The target was an alkylated DNA repair protein from Bacteroidota.

Target sequence: MADLFESYPRQILSHDGEAVYYGAIFEIAEARSLFDALHAQTPWKHDEVVMFGKKIVTKRKMAWYADNGLAYTYASSRKEALPWTPLLLKIREQVARLSGHTYNSCLLNLYHNGGEAMGWHADNEKELQKGGAIASLSLGARRKFAFKHRKDASRVDVWLDNGSLLVMKGALQEHWLHRLPPTQKVGEPRINLTFRTIKPL

Starting nanobody, numbered sequentially along the chain: QVQLQESGGGLVQAGGSLRLSCAASAADGFFTLMGWYRQAPGKERAAAAAAEEDGTAIAADSVKGRFTISRDNAKNTVYLQMNSLKPEDTAVYYCAALREGLFNSQYWGQGTQVTVSS

A model of the two together, with the target as the first chain:
């Protein structure tokens, strides 16, 4: 046998950027407590748009937090930030310390079950600091997260466990797409906290 | 950044045909809706036709039976076949697309002029 001990943190991409998986950074009981607190306290809202006479409502819910005075424009849709809560500031401090980066915003996503997903995309909006780190903290249900390279055949999957941290940085957003695939195997909710650095206007 | 590039516009006689195409540049390849709006002189921009990811067509009553929409998801490209063109079809045609990502995101092309002469 060659038993390999999982060693964290672990770089999971072979080229054209960095994705560092830290595994769980909270004990199971603490991760559950964080999930319960955030689920109860966050002012969750669906995202909505009308196009071609159809109202499209994103089934997952979200809330966006940022330092005072920041605004985020995503594909021509300006989003107003909520003020940080003490809980989110504590989480941000721990994520910043572990990753060695600083963040001034957090987008929370609530996926009610495995049928709620996120399609292929990159986090390359003009408001983001180029080459900056993006930290993704997962709470609740375990979900698969997938990367595919824009130009070659490379693909990487990682399982995002309850309480786990994934940090994406370097050239990743220029060369890779990522998604949260749908699954019928998961009935329990997941909260994702994505910390980013928004550059001032 | 996603950019939409239209092509295929131009001048055509009434009764003629044109085929518009729109390709998403630097695209991630996952659009819930792709289609066309048009804006005639002095009018508000209005939806003309769109295709869902599975190819299901949406068309305004004014173009049903004359315009056919299709898409090639591998190329992130939507096509509008415009037949039996009338002078009232004269407009700037804007490619438009919707992607469900971090937020619901609308993307718009620069527009291509279609002119139908009597």
């Amino acid at each position: 046998m060659a038993d390999l001990f999982e060693s964290y943190p672990r770089q999971i991409l072979s080229h054209d950027g960095e994705a560092v998986y830290y595994g769980a950074i909270f004990e199971i009981a603490e991760a559950r407590s964080l999930f319960d607190a955030l689920h109860a306290q966050t002012p969750w809202k669906h995202d909505e748009v009308v196009m071609f006479g159809k109202k499209i409502v994103t089934k997952r819910k979200m809330a966006w937090y940022a330092d005072n005075g920041l605004a985020y424009t995503y594909a021509s849709s300006r989003k107003e930030a909520l003020p940080w809560t003490p809980l989110l500031l504590k989480i941000r401090e721990q994520v910043a310390r572990l990753s060695g980066h600083t963040y001034n915003s957090c987008l929370l996503n609530l996926y009610h079950n495995g049928g709620e997903a996120m399609g292929w995309h990159a986090d390359n909006e003009k408001e983001l600091q180029k080459g900056g780190a993006i930290a993704s903290l997962s709470l609740g249900a375990r979900r698969k997260f997938a990367f595919k390279h824009r130009k070659d055949a490379s693909r990487v999957d990682v399982w995002l466990d309850n309480g786990s941290l994934l940090v994406m940085k370097g050239a990743l957003q220029e060369h890779w797409l990522h998604r949260l695939p749908p699954t019928q195997k998961v009935g329990e909710p997941r909260i994702n906290l994505t910390f980013r650095t928004i550059k001032p206007l | 950044q996603v950019q939409l590039q239209e092509s295929g516009g131009g001048l055509v006689q009434a009764g003629g045909s044109l085929r518009l195409s729109c390709a998403a540049s630097a695209a991630d390849g996952f659009f819930t809706l792709m289609g066309w709006y048009r804006q005639a002189p002095g009018k508000e921009r209005a939806a003309a036709a769109a295709a869902e990811e599975d190819g299901t067509a949406i068309a305004a009553d004014s173009v049903k039976g004359r315009f056919t929409i299709s898409r090639d998801n591998a190329k992130n490209t939507v096509y509008l076949q415009m037949n039996s063109l009338k002078p009232e079809d004269t407009a700037v045609y804007y490619c438009a697309a919707l992607r469900e990502g971090l937020f619901n995101s609308q993307y718009w092309g620069q527009g291509t002029q279609v002119t139908v002469s009597s």

All structures and binding outcomes here were predicted from models of the complex, and none was measured.

Compared with the starting nanobody, the first candidate, F30D/L102A/S105R, was predicted to be the stronger binder. In CDR3, R105 kept the serine's contact with target Y74 and added a salt bridge to target E125, while A102 gave up the leucine's packing against target Y74, L107 and R196. In CDR1, F30 had rested on target G119, whereas D30 formed a backbone hydrogen bond with target W120. The new charge pair may have helped, but no swap could be credited alone. This became the working design.

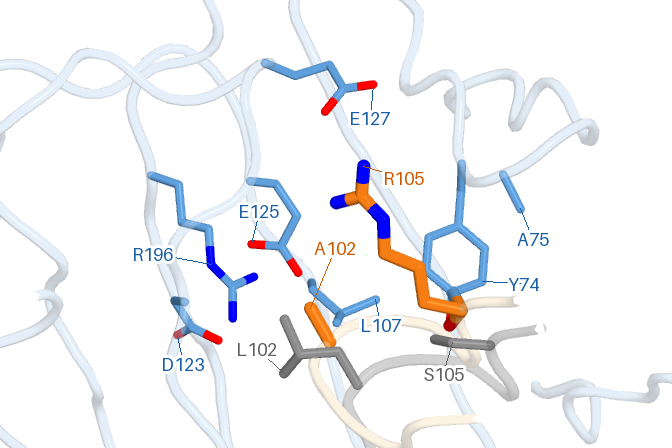
L102A/S105R near target Y74, L107, E125 and R196, with old side chains gray, new ones orange and target residues blue. The close-ups each come from a single predicted structure, whose polar contacts are dashed; a bond that most other predictions lack is treated as absent in the text.

For D28G in CDR1, the prediction was better binding. Aspartate and glycine made the same backbone hydrogen bond to target A122, and neighboring binder residues lost bonds to target R150 and W120, so the contacts did not explain the gain. The swap was carried forward.

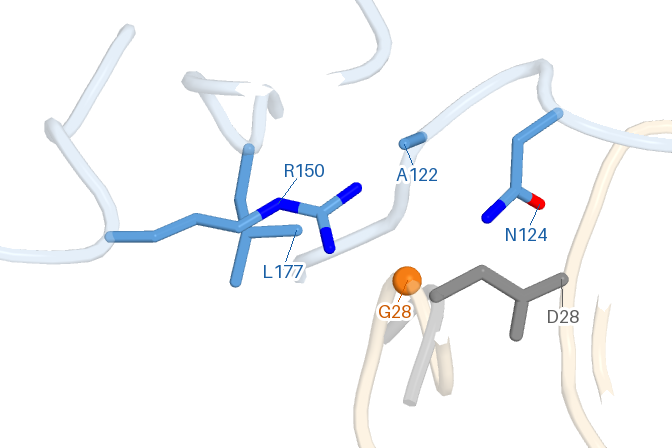
D28G near target A122, N124, R150 and L177.

In the calculations, G29I left binding about unchanged. Isoleucine settled against target L177, which glycine had only grazed, and binder D30 regained its bonds to target W120. However, binder G28 and Q106 lost hydrogen bonds to the target backbone, perhaps cancelling the benefit. Glycine stayed.

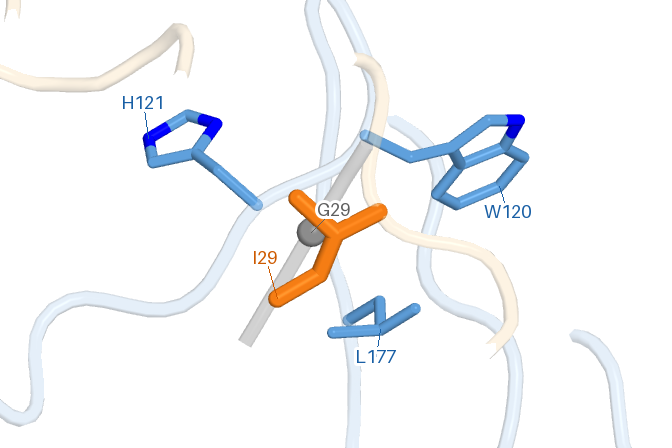
G29I near target W120, H121 and L177.

With G101S in CDR3, the nanobody was expected to bind more readily. Glycine had offered a backbone hydrogen bond to target R60; serine instead lay against target H121 and hydrogen-bonded to target E125. A small hydroxyl group plausibly suited that acidic neighbor, and CDR1 also recovered bonds to target R150 and W120. S101 joined the working design.

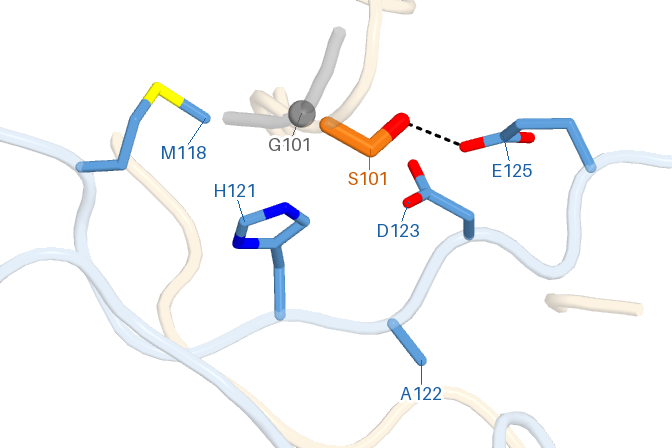
G101S near target H121, D123 and E125.

Against the working design, A27E/L98Y was predicted to be a far weaker binder. E27 in CDR1 lost the alanine's backbone bond to target R150 and formed no salt bridge in its place. Y98 touched the same hydrophobic target residues as leucine, V49, M51 and I56, but other CDR3 residues lost contacts with target N124, M118 and M62. The larger ring may have displaced the loop, though either swap could have been responsible. Neither was kept.

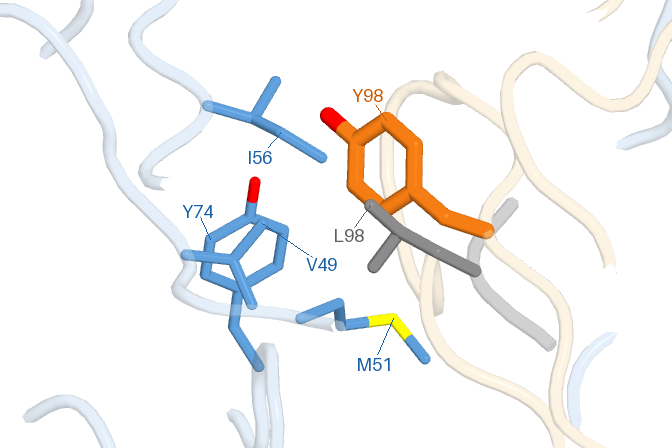
L98Y near target V49, M51 and I56.

For R99T/E100Q/N104V, all in CDR3, the forecast was much worse binding. R99 had hydrogen-bonded to target A122 and N124 and paired with target E125, whereas threonine made no lasting contact. Q100 gave up the glutamate's salt bridge to target R60. V104 preserved the asparagine's backbone bond to target D47 and added some packing there. Removing both charge pairs seemed the likeliest cause, and the candidate was dropped.

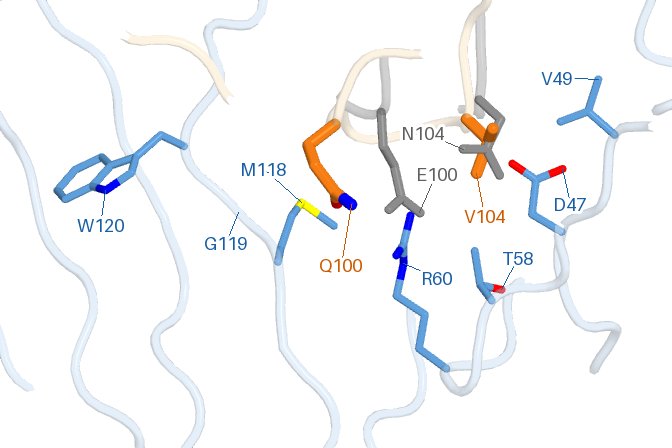
N104V/E100Q near target D47, V49, R60 and M118.

The modelling indicated that G28I/R99F/S101K sharply weakened binding. I28, like glycine, only skimmed the target. F99 leaned on target H121 but could not replace the arginine's polar bonds, and binder D30 lost its hold on target W120. K101 made a salt bridge to target E125, where serine had made a hydrogen bond, yet this did not rescue the combination. The result again suggested that R99 mattered, without isolating it, and the working design stood.

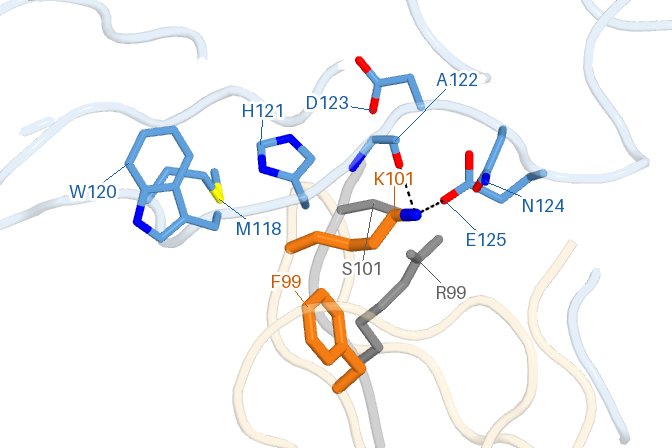
S101K/R99F near target H121, A122, N124 and E125.

Carrying Q106Y in CDR3, the nanobody was expected to bind far less readily. Tyrosine still covered target V49 and M51, but lost the glutamine's contact with target S76 and its hydrogen bond to the backbone of target V50. That bond had also vanished with G29I at no net cost, so poor accommodation of the ring may have mattered more. Glutamine was retained.

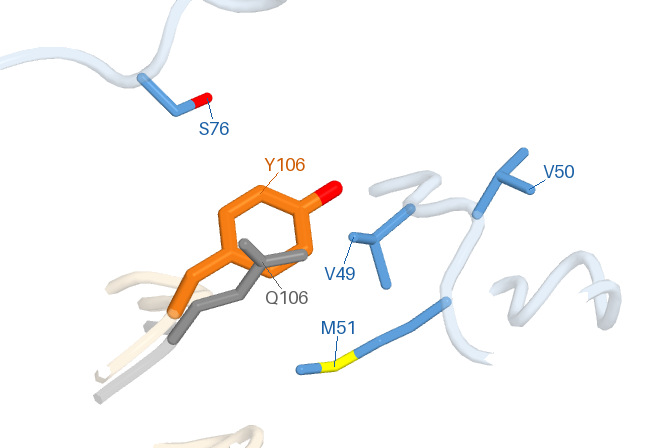
Q106Y near target V49, V50, M51 and S76.

Relative to the working design, G29V/A50G was predicted to be the weaker binder. V29 reached target L177, much as isoleucine had. In CDR2, glycine removed the methyl group with which A50 had supported target F52, although binder I58 now met that ring. Since the earlier swap at 29 had been neutral, thinner packing at 50 was the more likely culprit. Both swaps were discarded.

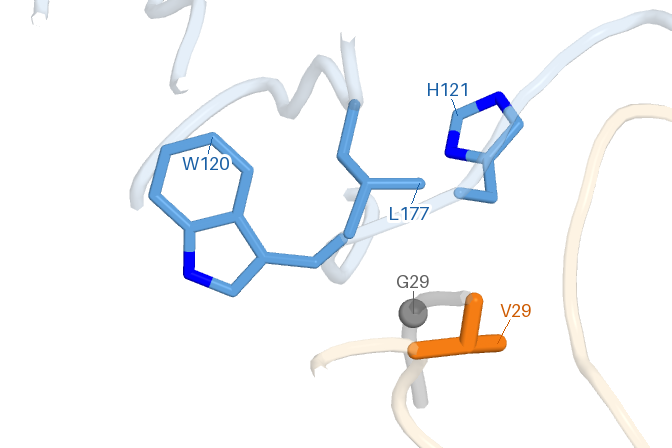
G29V near target W120, H121 and L177.

The computed verdict on A97L/N104L in CDR3 was better binding. Position 97 merely brushed target M51 before and after. L104 kept the backbone bond to target D47 and extended the asparagine's packing from target V49 to D47, E48, I56 and T58. Leucine probably filled this partly hydrophobic strand surface better, although an indirect contribution from L97 could not be excluded. Both entered the working design.

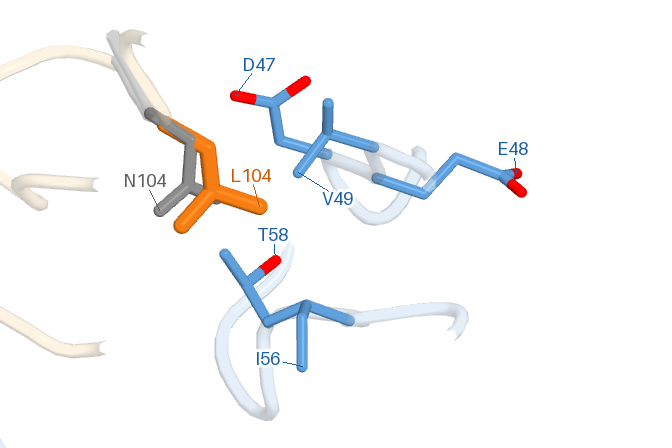
N104L near target D47, E48, V49, I56 and T58.

In the models, S101L/A102I greatly weakened binding. L101 still touched target H121 but had no hydroxyl for target E125. I102 reached target L107 and R196 while losing the alanine's backbone bond to target R60, and binder R99 let go of target N124. The added hydrophobic contact apparently could not repay the disrupted polar network, and the pair was set aside.

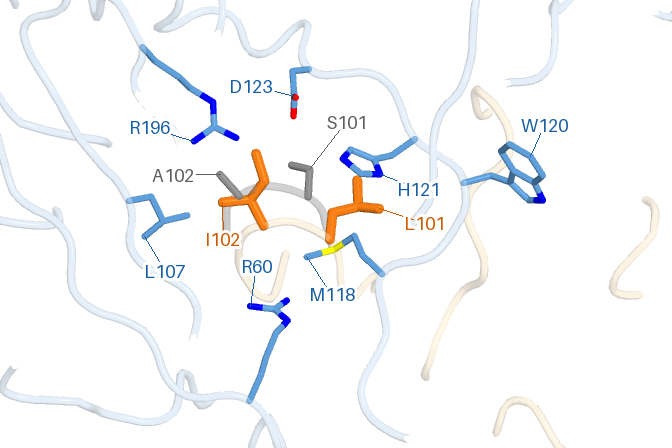
S101L/A102I near target R60, L107, H121 and R196.

With D30Q in CDR1, the nanobody was expected to bind about as before. Glutamine lost the aspartate's hydrogen bonds and close fit to target W120, which suggested that these contacts contributed little. D30 remained.

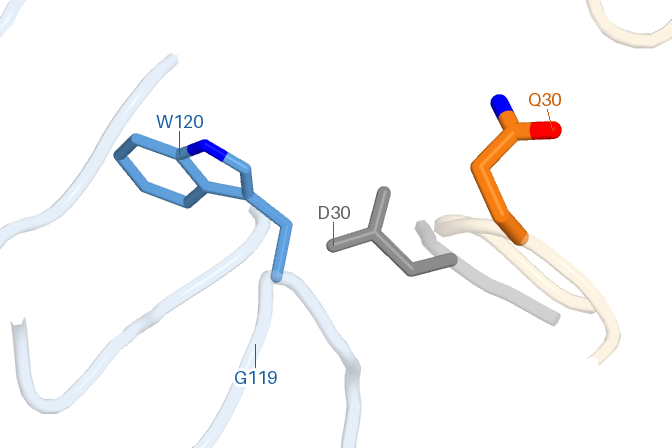
D30Q near target G119 and W120.

Compared with the working design, L98T in CDR3 was predicted to bind more weakly. Threonine still met target M51 and I56 but no longer reached target V49. Being shorter and more polar, it probably covered this hydrophobic patch less well, so leucine stayed.

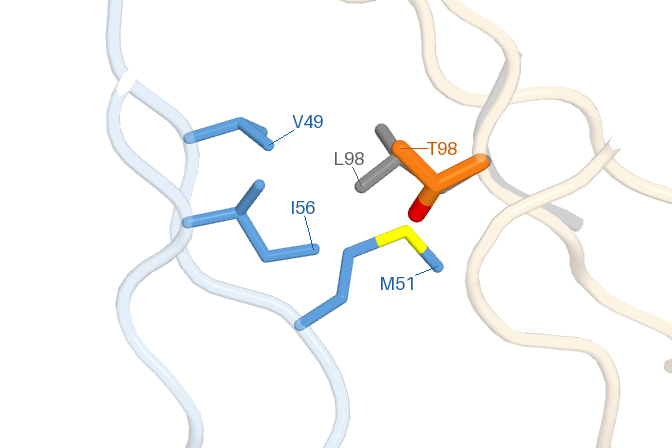
L98T near target V49, M51 and I56.

For F103N in CDR3, the outlook from the models was worse binding. Phenylalanine had nestled among target D47, M62, W64, Y72, Y74, K79 and L107, whereas asparagine offered only a hydrogen bond to target Y74. A small amide was evidently a poor filler for this largely aromatic and hydrophobic pocket, and it was not adopted.

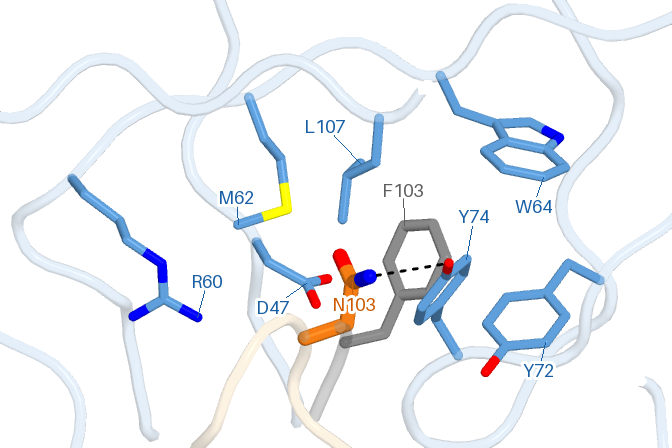
F103N near target M62, W64, Y72, Y74 and L107.

The calculations showed essentially no change in binding for A102Y. Tyrosine kept the alanine's backbone bond to target R60, lay against target D123, E125, L128 and R196, and hydrogen-bonded to target E127. Meanwhile, binder E100 and S101 lost contacts with target R60. There was apparently room for a large side chain but no net reward, and alanine remained.

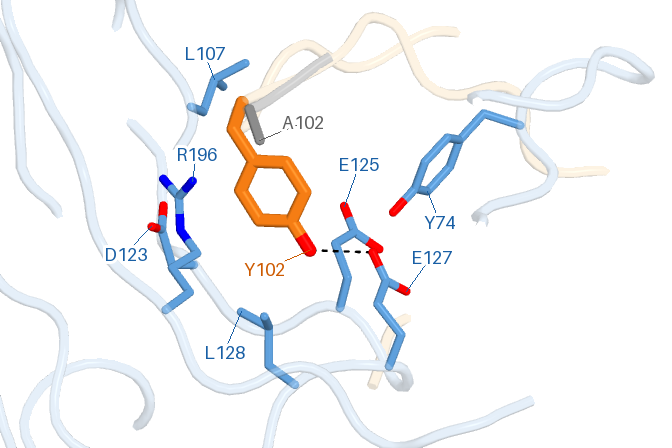
A102Y near target D123, E125, E127, L128 and R196.

With G29T/L33I/F103L, the nanobody was expected to bind less readily. In CDR1, T29 was as peripheral as glycine, and I33 kept the leucine's contact with target F52 but lost target I56. L103 remained in the phenylalanine's pocket without reaching target D47, W64 or K79. Reduced packing at either site could have explained the decline, and none of the swaps was kept.

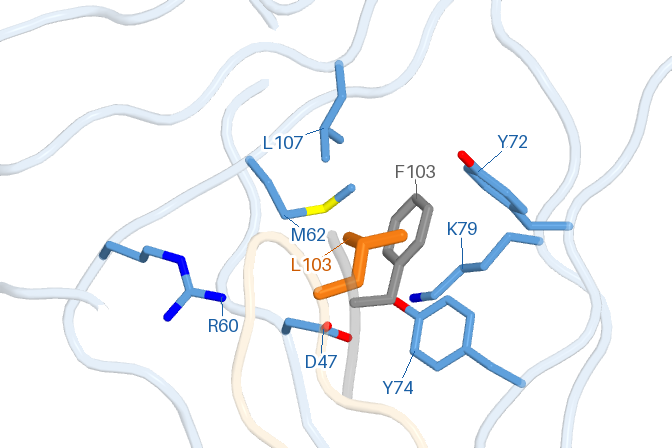
F103L near target M62, Y72, Y74, K79 and L107.

The best design overall was therefore D28G/F30D/A97L/G101S/L102A/N104L/S105R. It was predicted to bind far better than the starting nanobody, with a confidently modelled interface.

Final sequence: QVQLQESGGGLVQAGGSLRLSCAASAAGGDFTLMGWYRQAPGKERAAAAAAEEDGTAIAADSVKGRFTISRDNAKNTVYLQMNSLKPEDTAVYYCALLRESAFLRQYWGQGTQVTVSS

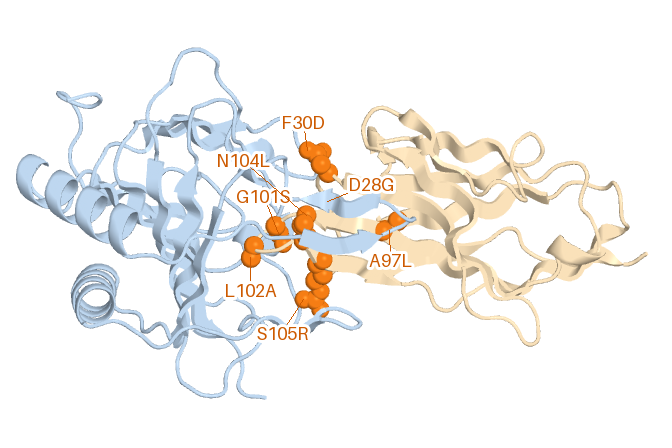
The whole final complex, with the target pale blue, the binder pale orange and side chains that differ from the start as orange spheres.

Taken together, the predictions favored a binder whose CDR3 combined well-fitted hydrophobic side chains with complementary polar ones. They favored phenylalanine at 103 for the pocket around target M62, W64, Y72 and Y74, leucines at 98 and 104 over the strands bearing target V49 and I56, and glutamine at 106. Binder L33, Y37, A47, A50 and A96 surrounded target F52, with binder E52 pairing with target K54 nearby. On the polar side, the preferred arrangement had arginines at 99 and 105 and serine at 101 facing target E125, and glutamate at 100 facing target R60, although only the serine was tested alone. Glycine was preferred to aspartate at 28, while the single swaps at 29, 30 and 102 made little difference. The changes to avoid, by these predictions, were small polar residues at 98 or 103, tyrosine at 106, and combinations that stripped the charges and hydrogen bonds from 99 to 101 or thinned the packing around target F52.